Client: A tryptophan and a neighbouring phenylalanine sit on strands at my binding site on CyaY, an iron donor protein from Pseudomonadota. My binder is an antibody Fv.

The target: MSENNFDLIAENAIQAIMDKMENAEGAEDMELDLINGVLQAGFEDGSKIIINKQSPARQIWLASPLGPAHFSFDAESQSWRDDRSGEVLERVLERAMSQKLGTTIRLD

The starting binder: VH: EVQLVESGGGLVQPGGSLRLSCVASGFTFSDNSMNWVRQAPGKGLEWLSYINRSGSNTYYADSVKGRFTISRDNAKNSMYLQMNSLRAEDTAVYYCVRGKQLRTPTITFETIDSWGQGTLVTVSS VL: DIVMTQSPLSLPVTPGEPASISCRSSQSLLFFGYSFLDWYLQKPGQSPQLLIYLASSRFSGVPDRFSGSGSGTDFTLKISRVEAEDVGVYYCMQNVGWYTFGQGTRLEIK

Consultant: Every structure here is modelled, and every gain, loss or tie is a computed estimate rather than a measurement. Numbering is sequential along each chain. Binder residues carry HC or LC, for heavy or light chain, and unlabelled residues are the target's. Each candidate is built on the running best and compared with it.

Client: True or false: LC F32N/F59A would cost the binder some binding.

Consultant: True, predicted binding is lost, and no reliable pose emerges. LC Phe32 in CDR-L1 originally lies against Met1, Ile9, Phe73 and Trp80, a greasy patch that probably suits asparagine poorly. LC Phe59 in CDR-L2 has no steady contact to lose.

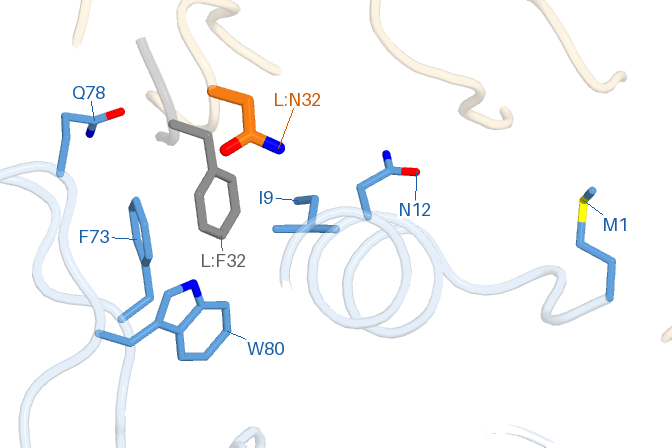
LC F32N near Ile9, Phe73 and Trp80, with the old side chain gray, the new one orange and target residues blue. The close-ups each come from a single predicted structure, whose polar contacts are dashed; some don't hold up in repeat predictions, and the text doesn't count them.

Client: Pick the word for HC Y59L/I107Y/T108R with LC L30I: stronger or weaker?

Consultant: Weaker, by prediction, with no dependable pose. HC Tyr59 in CDR-H2 starts out hydrogen-bonded to Glu3, which a leucine side chain cannot match. In CDR-H3, bulky arginine replaces HC Thr108, which touches Leu8 and bonds to Asn12. The other two original residues only graze the target, but blame cannot be assigned.

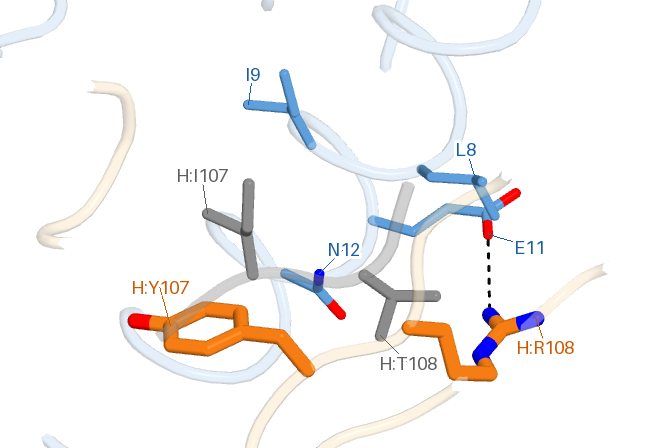
HC I107Y/T108R near Leu8 and Asn12.

Client: Can you tell me how binding shifts, if at all, with LC F31Y/G33D?

Consultant: The prediction shifts downward, and the pose is uncertain. In CDR-L1, LC Phe31 starts against Met1 and Ala75, while LC Gly33 bonds to Gln78 through its backbone. Aspartate may restrict a loop that needs glycine's flexibility, though neither change is isolated.

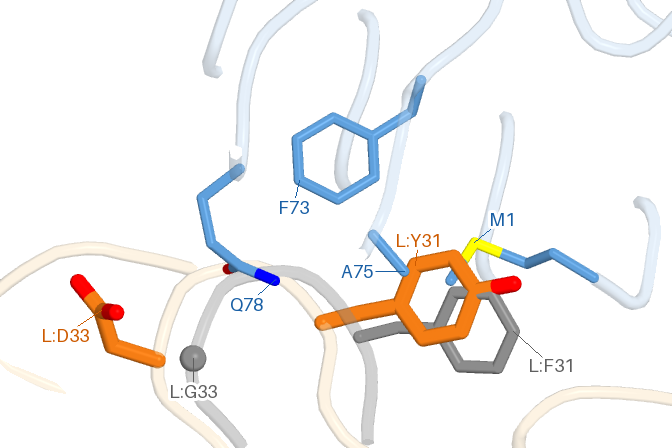
LC F31Y/G33D near Met1, Ala75 and Gln78.

Client: True or false: HC K100Y with LC G97Y would cost binding.

Consultant: False; it gains predicted binding and becomes the running best. In CDR-L3, LC Gly97 only brushes Ser2, whereas tyrosine reaches Asn4, Ser55, Pro56 and Arg58, plausibly filling unused space. HC position 100 in CDR-H3 has no steady contact either way. The pose also moves: HC Asn57 replaces HC Tyr59 in bonding to Glu3, and LC Gln27 bonds to Arg58.

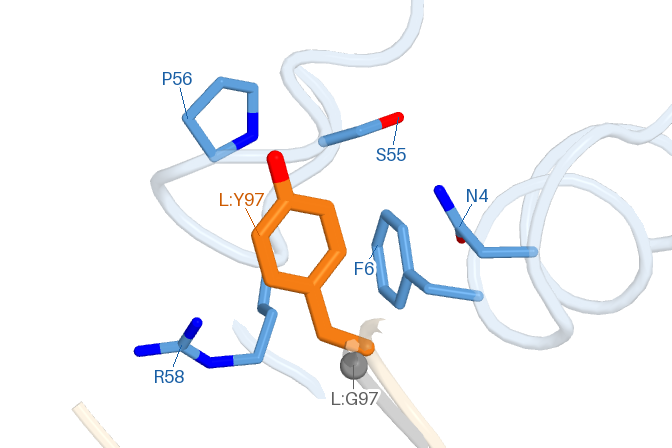
LC G97Y near Asn4, Pro56 and Arg58, with the old binder laid onto the new pose.

Client: Stronger or weaker for HC S54D with LC Y97R?

Consultant: Neither; the estimates are about equal, so the running best stays. LC Arg97 gives up the tyrosine's contacts and merely skims Ser2, while HC position 54 in CDR-H2 stays clear of the target. The pose moves again, restoring CDR-H3 contacts with Leu8 and Asn12, which may compensate.

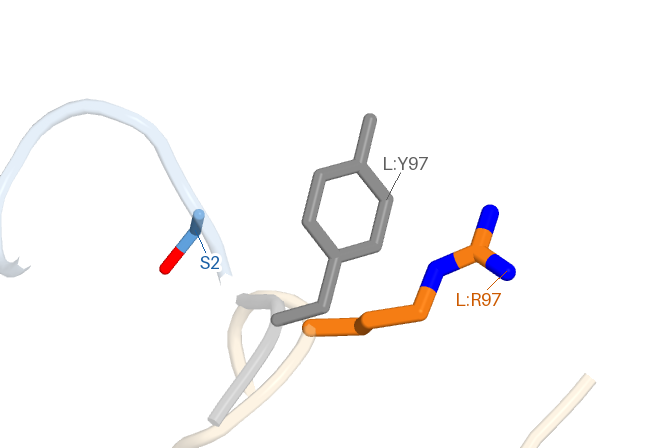
LC Y97R near Ser2, with the old binder laid onto the new pose.

Client: How does binding shift with LC L30I/F36I?

Consultant: Downward, in the model. Both sit in CDR-L1. LC Ile30 settles against Ala75, but LC Ile36 touches only Asn5, where phenylalanine also covers Ile9. The shorter side chain probably leaves that helix less well covered.

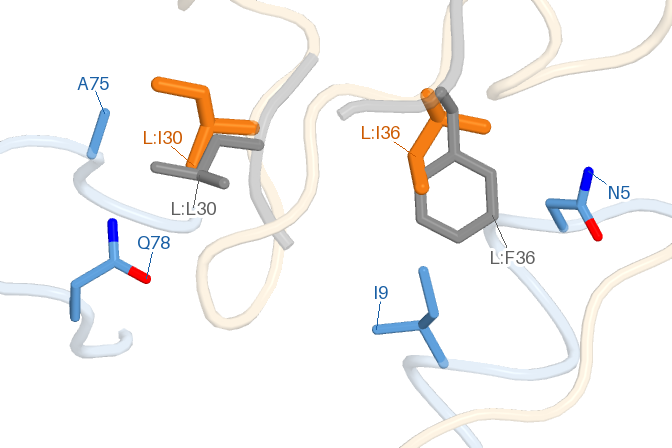
LC L30I/F36I near Asn5, Ile9 and Ala75.

Client: True or false: HC Y50L/F109N would cost binding.

Consultant: True, computed binding falls. In CDR-H2, HC Leu50 touches Glu3 but lacks the tyrosine's hydrogen bond to it. In CDR-H3, HC Asn109 bonds to Asn5, which phenylalanine only grazes. Glu3 finds other hydrogen-bond partners, so the contacts do not readily explain the loss.

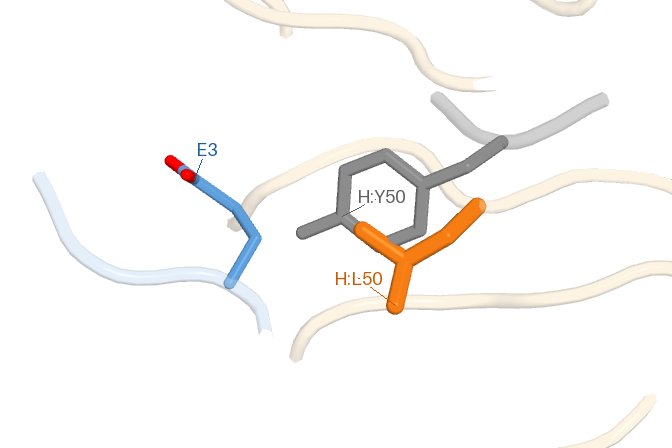
HC Y50L beside Glu3.

Client: Stronger or weaker for HC F109Y with LC L30P?

Consultant: Far weaker in the prediction, with no trustworthy pose. HC Phe109 lightly touches Asn5 and Leu8, and LC Leu30 skims Phe73, Ala75 and Gln78. Little direct contact is at stake, so proline may be distorting CDR-L1, or the added hydroxyl may not fit.

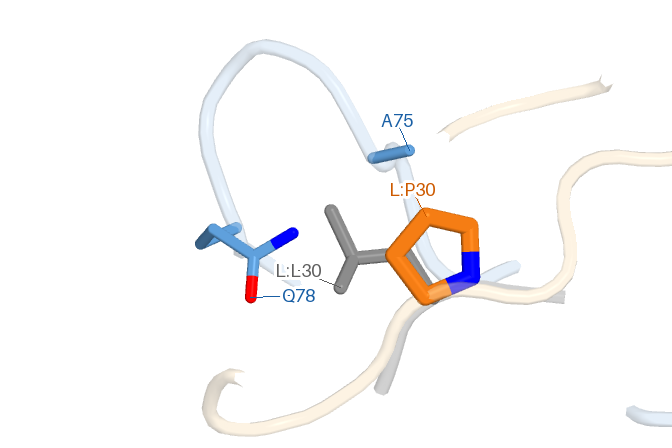
LC L30P near Ala75 and Gln78, laid onto the earlier pose.

Client: Which way, if any, does HC E110D with LC F31R move binding?

Consultant: Sharply downward, as modelled, and the pose is unresolved. LC Phe31 now rests on Phe6, Ile9 and Phe73, an unpromising place for a charge. HC Glu110 in CDR-H3 bonds to Asn5 through its backbone, which aspartate could in principle preserve, so I suspect the arginine more.

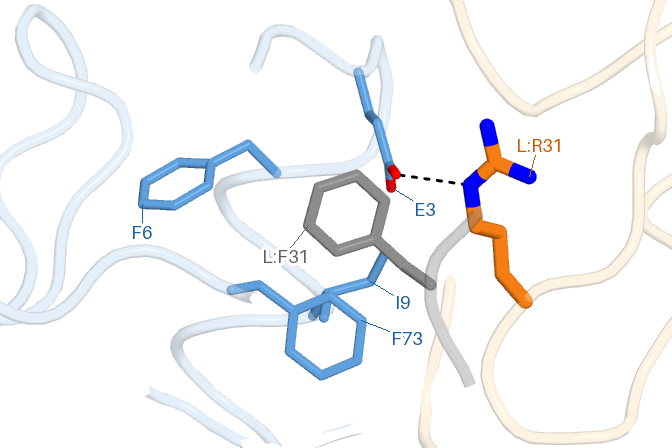
LC F31R near Phe6, Ile9 and Phe73.

Client: True or false: LC F31Y/N95L would cost binding.

Consultant: False; predicted binding rises greatly, making this the running best. LC Tyr31 keeps the ring against Phe6, Ile9 and Phe73, and LC Leu95 in CDR-L3 keeps the backbone bond to Asn5. Unchanged contacts leave the gain unexplained, although leucine might support the loop better.

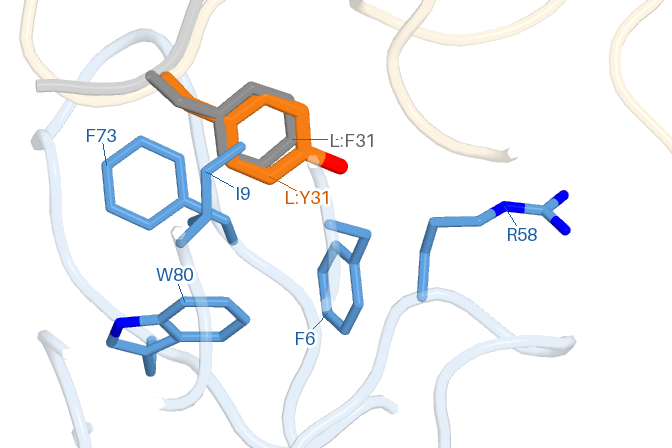
LC F31Y near Phe6, Ile9 and Phe73.

Client: Stronger or weaker for HC R53I with LC L95H?

Consultant: Weaker, by the estimate. LC His95 keeps the backbone bond to Asn5 and adds a side-chain bond, while HC Ile53 in CDR-H2 loses only a faint touch on Met1. An extra hydrogen bond need not help, perhaps because burying a polar group has its own cost.

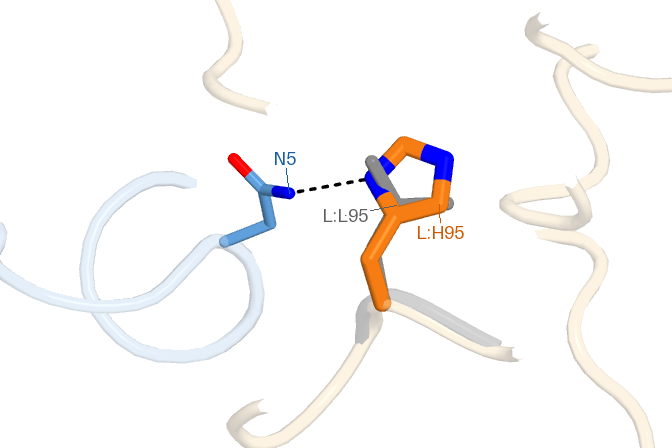
LC L95H beside Asn5.

Client: How does binding shift with LC F32N/Y97S?

Consultant: The prediction drops steeply. LC Asn32 retains the backbone bond to Gln78 but loses Ile9 and Phe73. LC Ser97 hardly reaches Asn4 and Arg58, and LC Val96 comes away from Phe6. Small polar side chains apparently cannot replace both rings' packing.

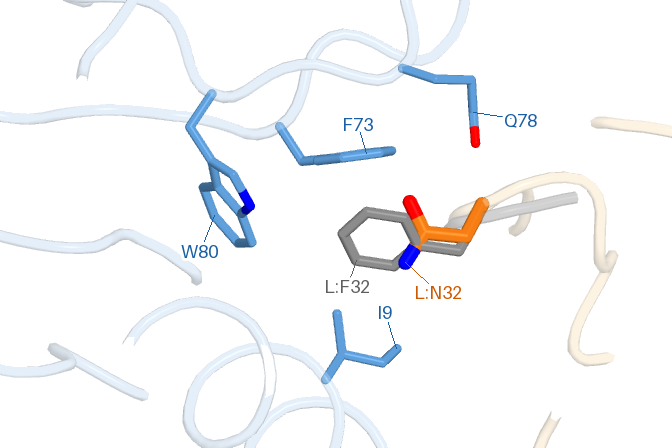
LC F32N near Ile9, Phe73 and Gln78.

Client: True or false: HC T108F with LC Y97R would cost binding.

Consultant: True, much of the predicted binding goes, along with any convincing pose. HC Thr108 only grazes Leu8, and phenylalanine may crowd that spot. LC Tyr97 again gives way to arginine, but that change appears in an earlier tie, so either HC Phe108 or the altered background probably matters.

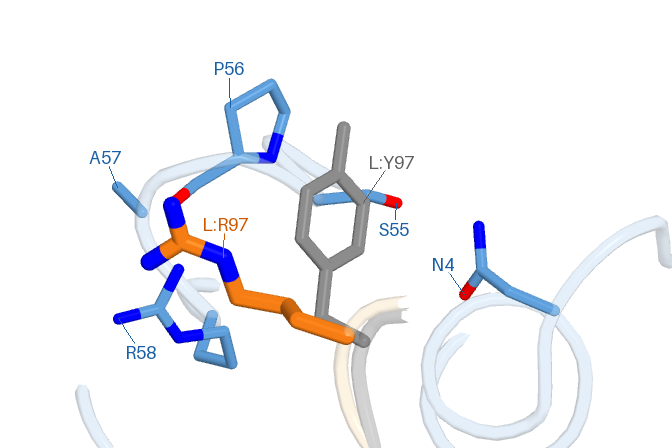
LC Y97R near Asn4, Pro56 and Arg58, laid onto the earlier pose.

Client: Stronger or weaker for HC Q101R with LC F36Y?

Consultant: Stronger, as computed, and both changes enter the running best. In CDR-H3, HC Arg101 reaches the backbone of Ser2, whereas glutamine has no steady contact here. LC Tyr36 preserves the ring against Asn5 and Ile9. LC Gln27 loses its bond to Arg58, and either change could account for the net gain.

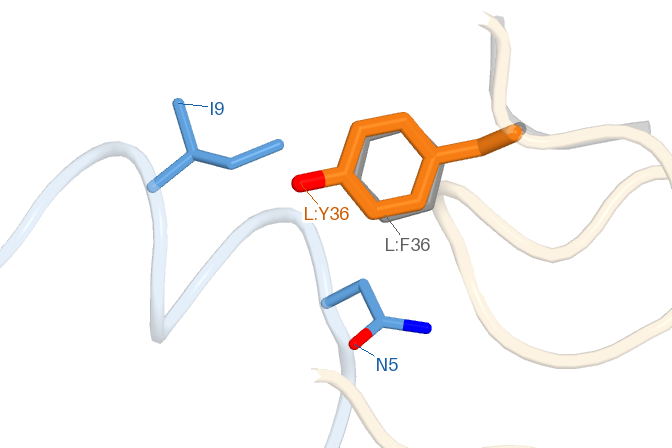
LC F36Y near Asn5 and Ile9.

Client: Does binding shift with LC L30I/F32I?

Consultant: It holds about level in the model, so the running best stays. LC Ile30 trades Gln78 for Ala75. LC Ile32 keeps Phe73 but loses Ile9 and the backbone bond to Gln78. New contacts with Arg58 may offset this, and isoleucine at least remains hydrophobic.

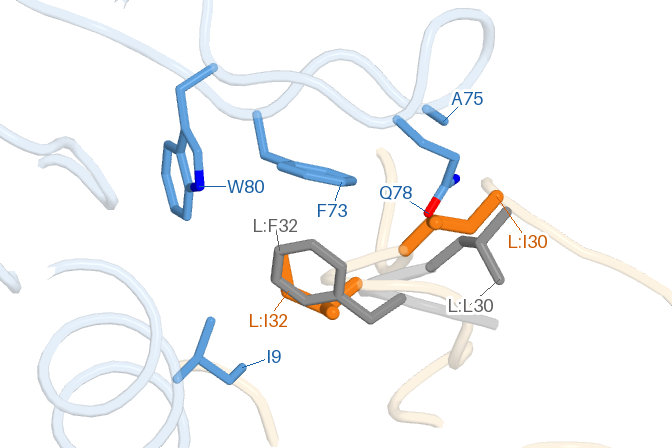
LC L30I/F32I near Ile9, Phe73, Ala75 and Gln78.

Client: True or false: HC R53S/T106D/I112F with LC Y31F would cost binding.

Consultant: False; predicted binding improves, and all these changes are kept. The HC positions, in CDR-H2 and CDR-H3, make no steady contact before or after. LC Phe31 covers Ile9 and Phe73 just as tyrosine does. LC Leu30 gains a backbone bond to Gln78 and LC Tyr97 reaches Phe6, while HC Arg101 releases Ser2. The benefit may be indirect, through loop shape.

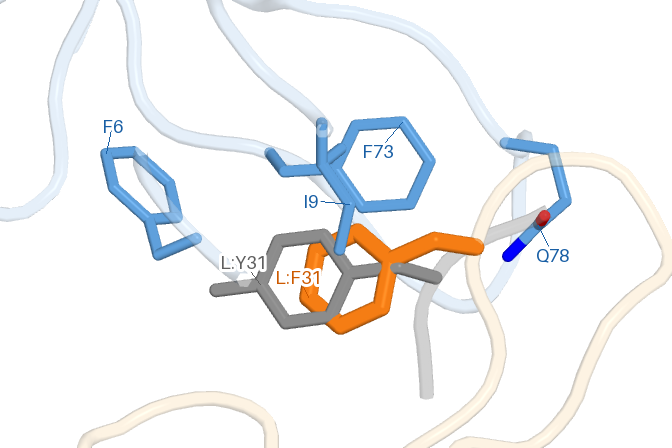
LC Y31F near Phe6, Ile9 and Phe73.

Client: Which design comes out best overall?

Consultant: That last candidate, with a confidently modelled interface and far better predicted binding than the start. It carries HC R53S/K100Y/Q101R/T106D/I112F and LC F36Y/N95L/G97Y.

Its sequence: VH: EVQLVESGGGLVQPGGSLRLSCVASGFTFSDNSMNWVRQAPGKGLEWLSYINSSGSNTYYADSVKGRFTISRDNAKNSMYLQMNSLRAEDTAVYYCVRGYRLRTPDITFETFDSWGQGTLVTVSS VL: DIVMTQSPLSLPVTPGEPASISCRSSQSLLFFGYSYLDWYLQKPGQSPQLLIYLASSRFSGVPDRFSGSGSGTDFTLKISRVEAEDVGVYYCMQLVYWYTFGQGTRLEIK

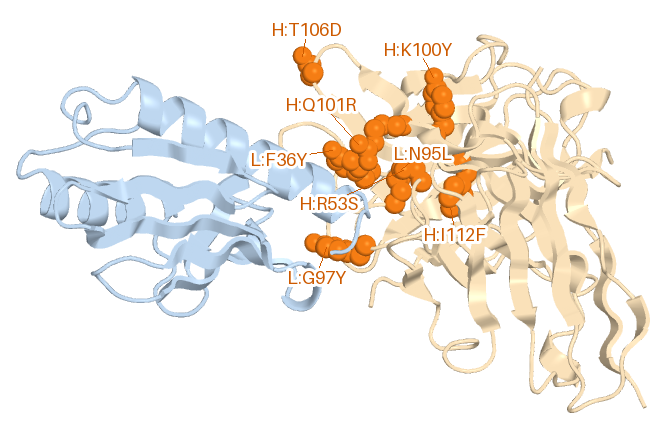
The final complex, with the target pale blue, the binder pale orange and side chains differing from the start as orange spheres.

Client: What does this target want from a binder?

Consultant: The predictions favor hydrophobic cover for Ile9 and Phe73: a ring at LC 31, and phenylalanine or perhaps isoleucine at LC 32. They favor a ring at LC 36 against Asn5 and Ile9, and tyrosine at LC 97 against Phe6 and Arg58. Backbone hydrogen bonds secure this packing, from LC Leu30 and LC Phe32 to Gln78, LC Leu95 and HC Glu110 to Asn5, and LC Val96 to Phe6. Around the edge, LC Trp98 meets Ser2 and Asn4, HC Tyr50 meets Glu3, and HC Arg101 ends up against Leu8.

They disfavor charge at LC 31, small polar residues at LC 32, proline at LC 30, histidine in place of LC Leu95, and bulk at HC 108. Every candidate combines changes, so these preferences remain inferences.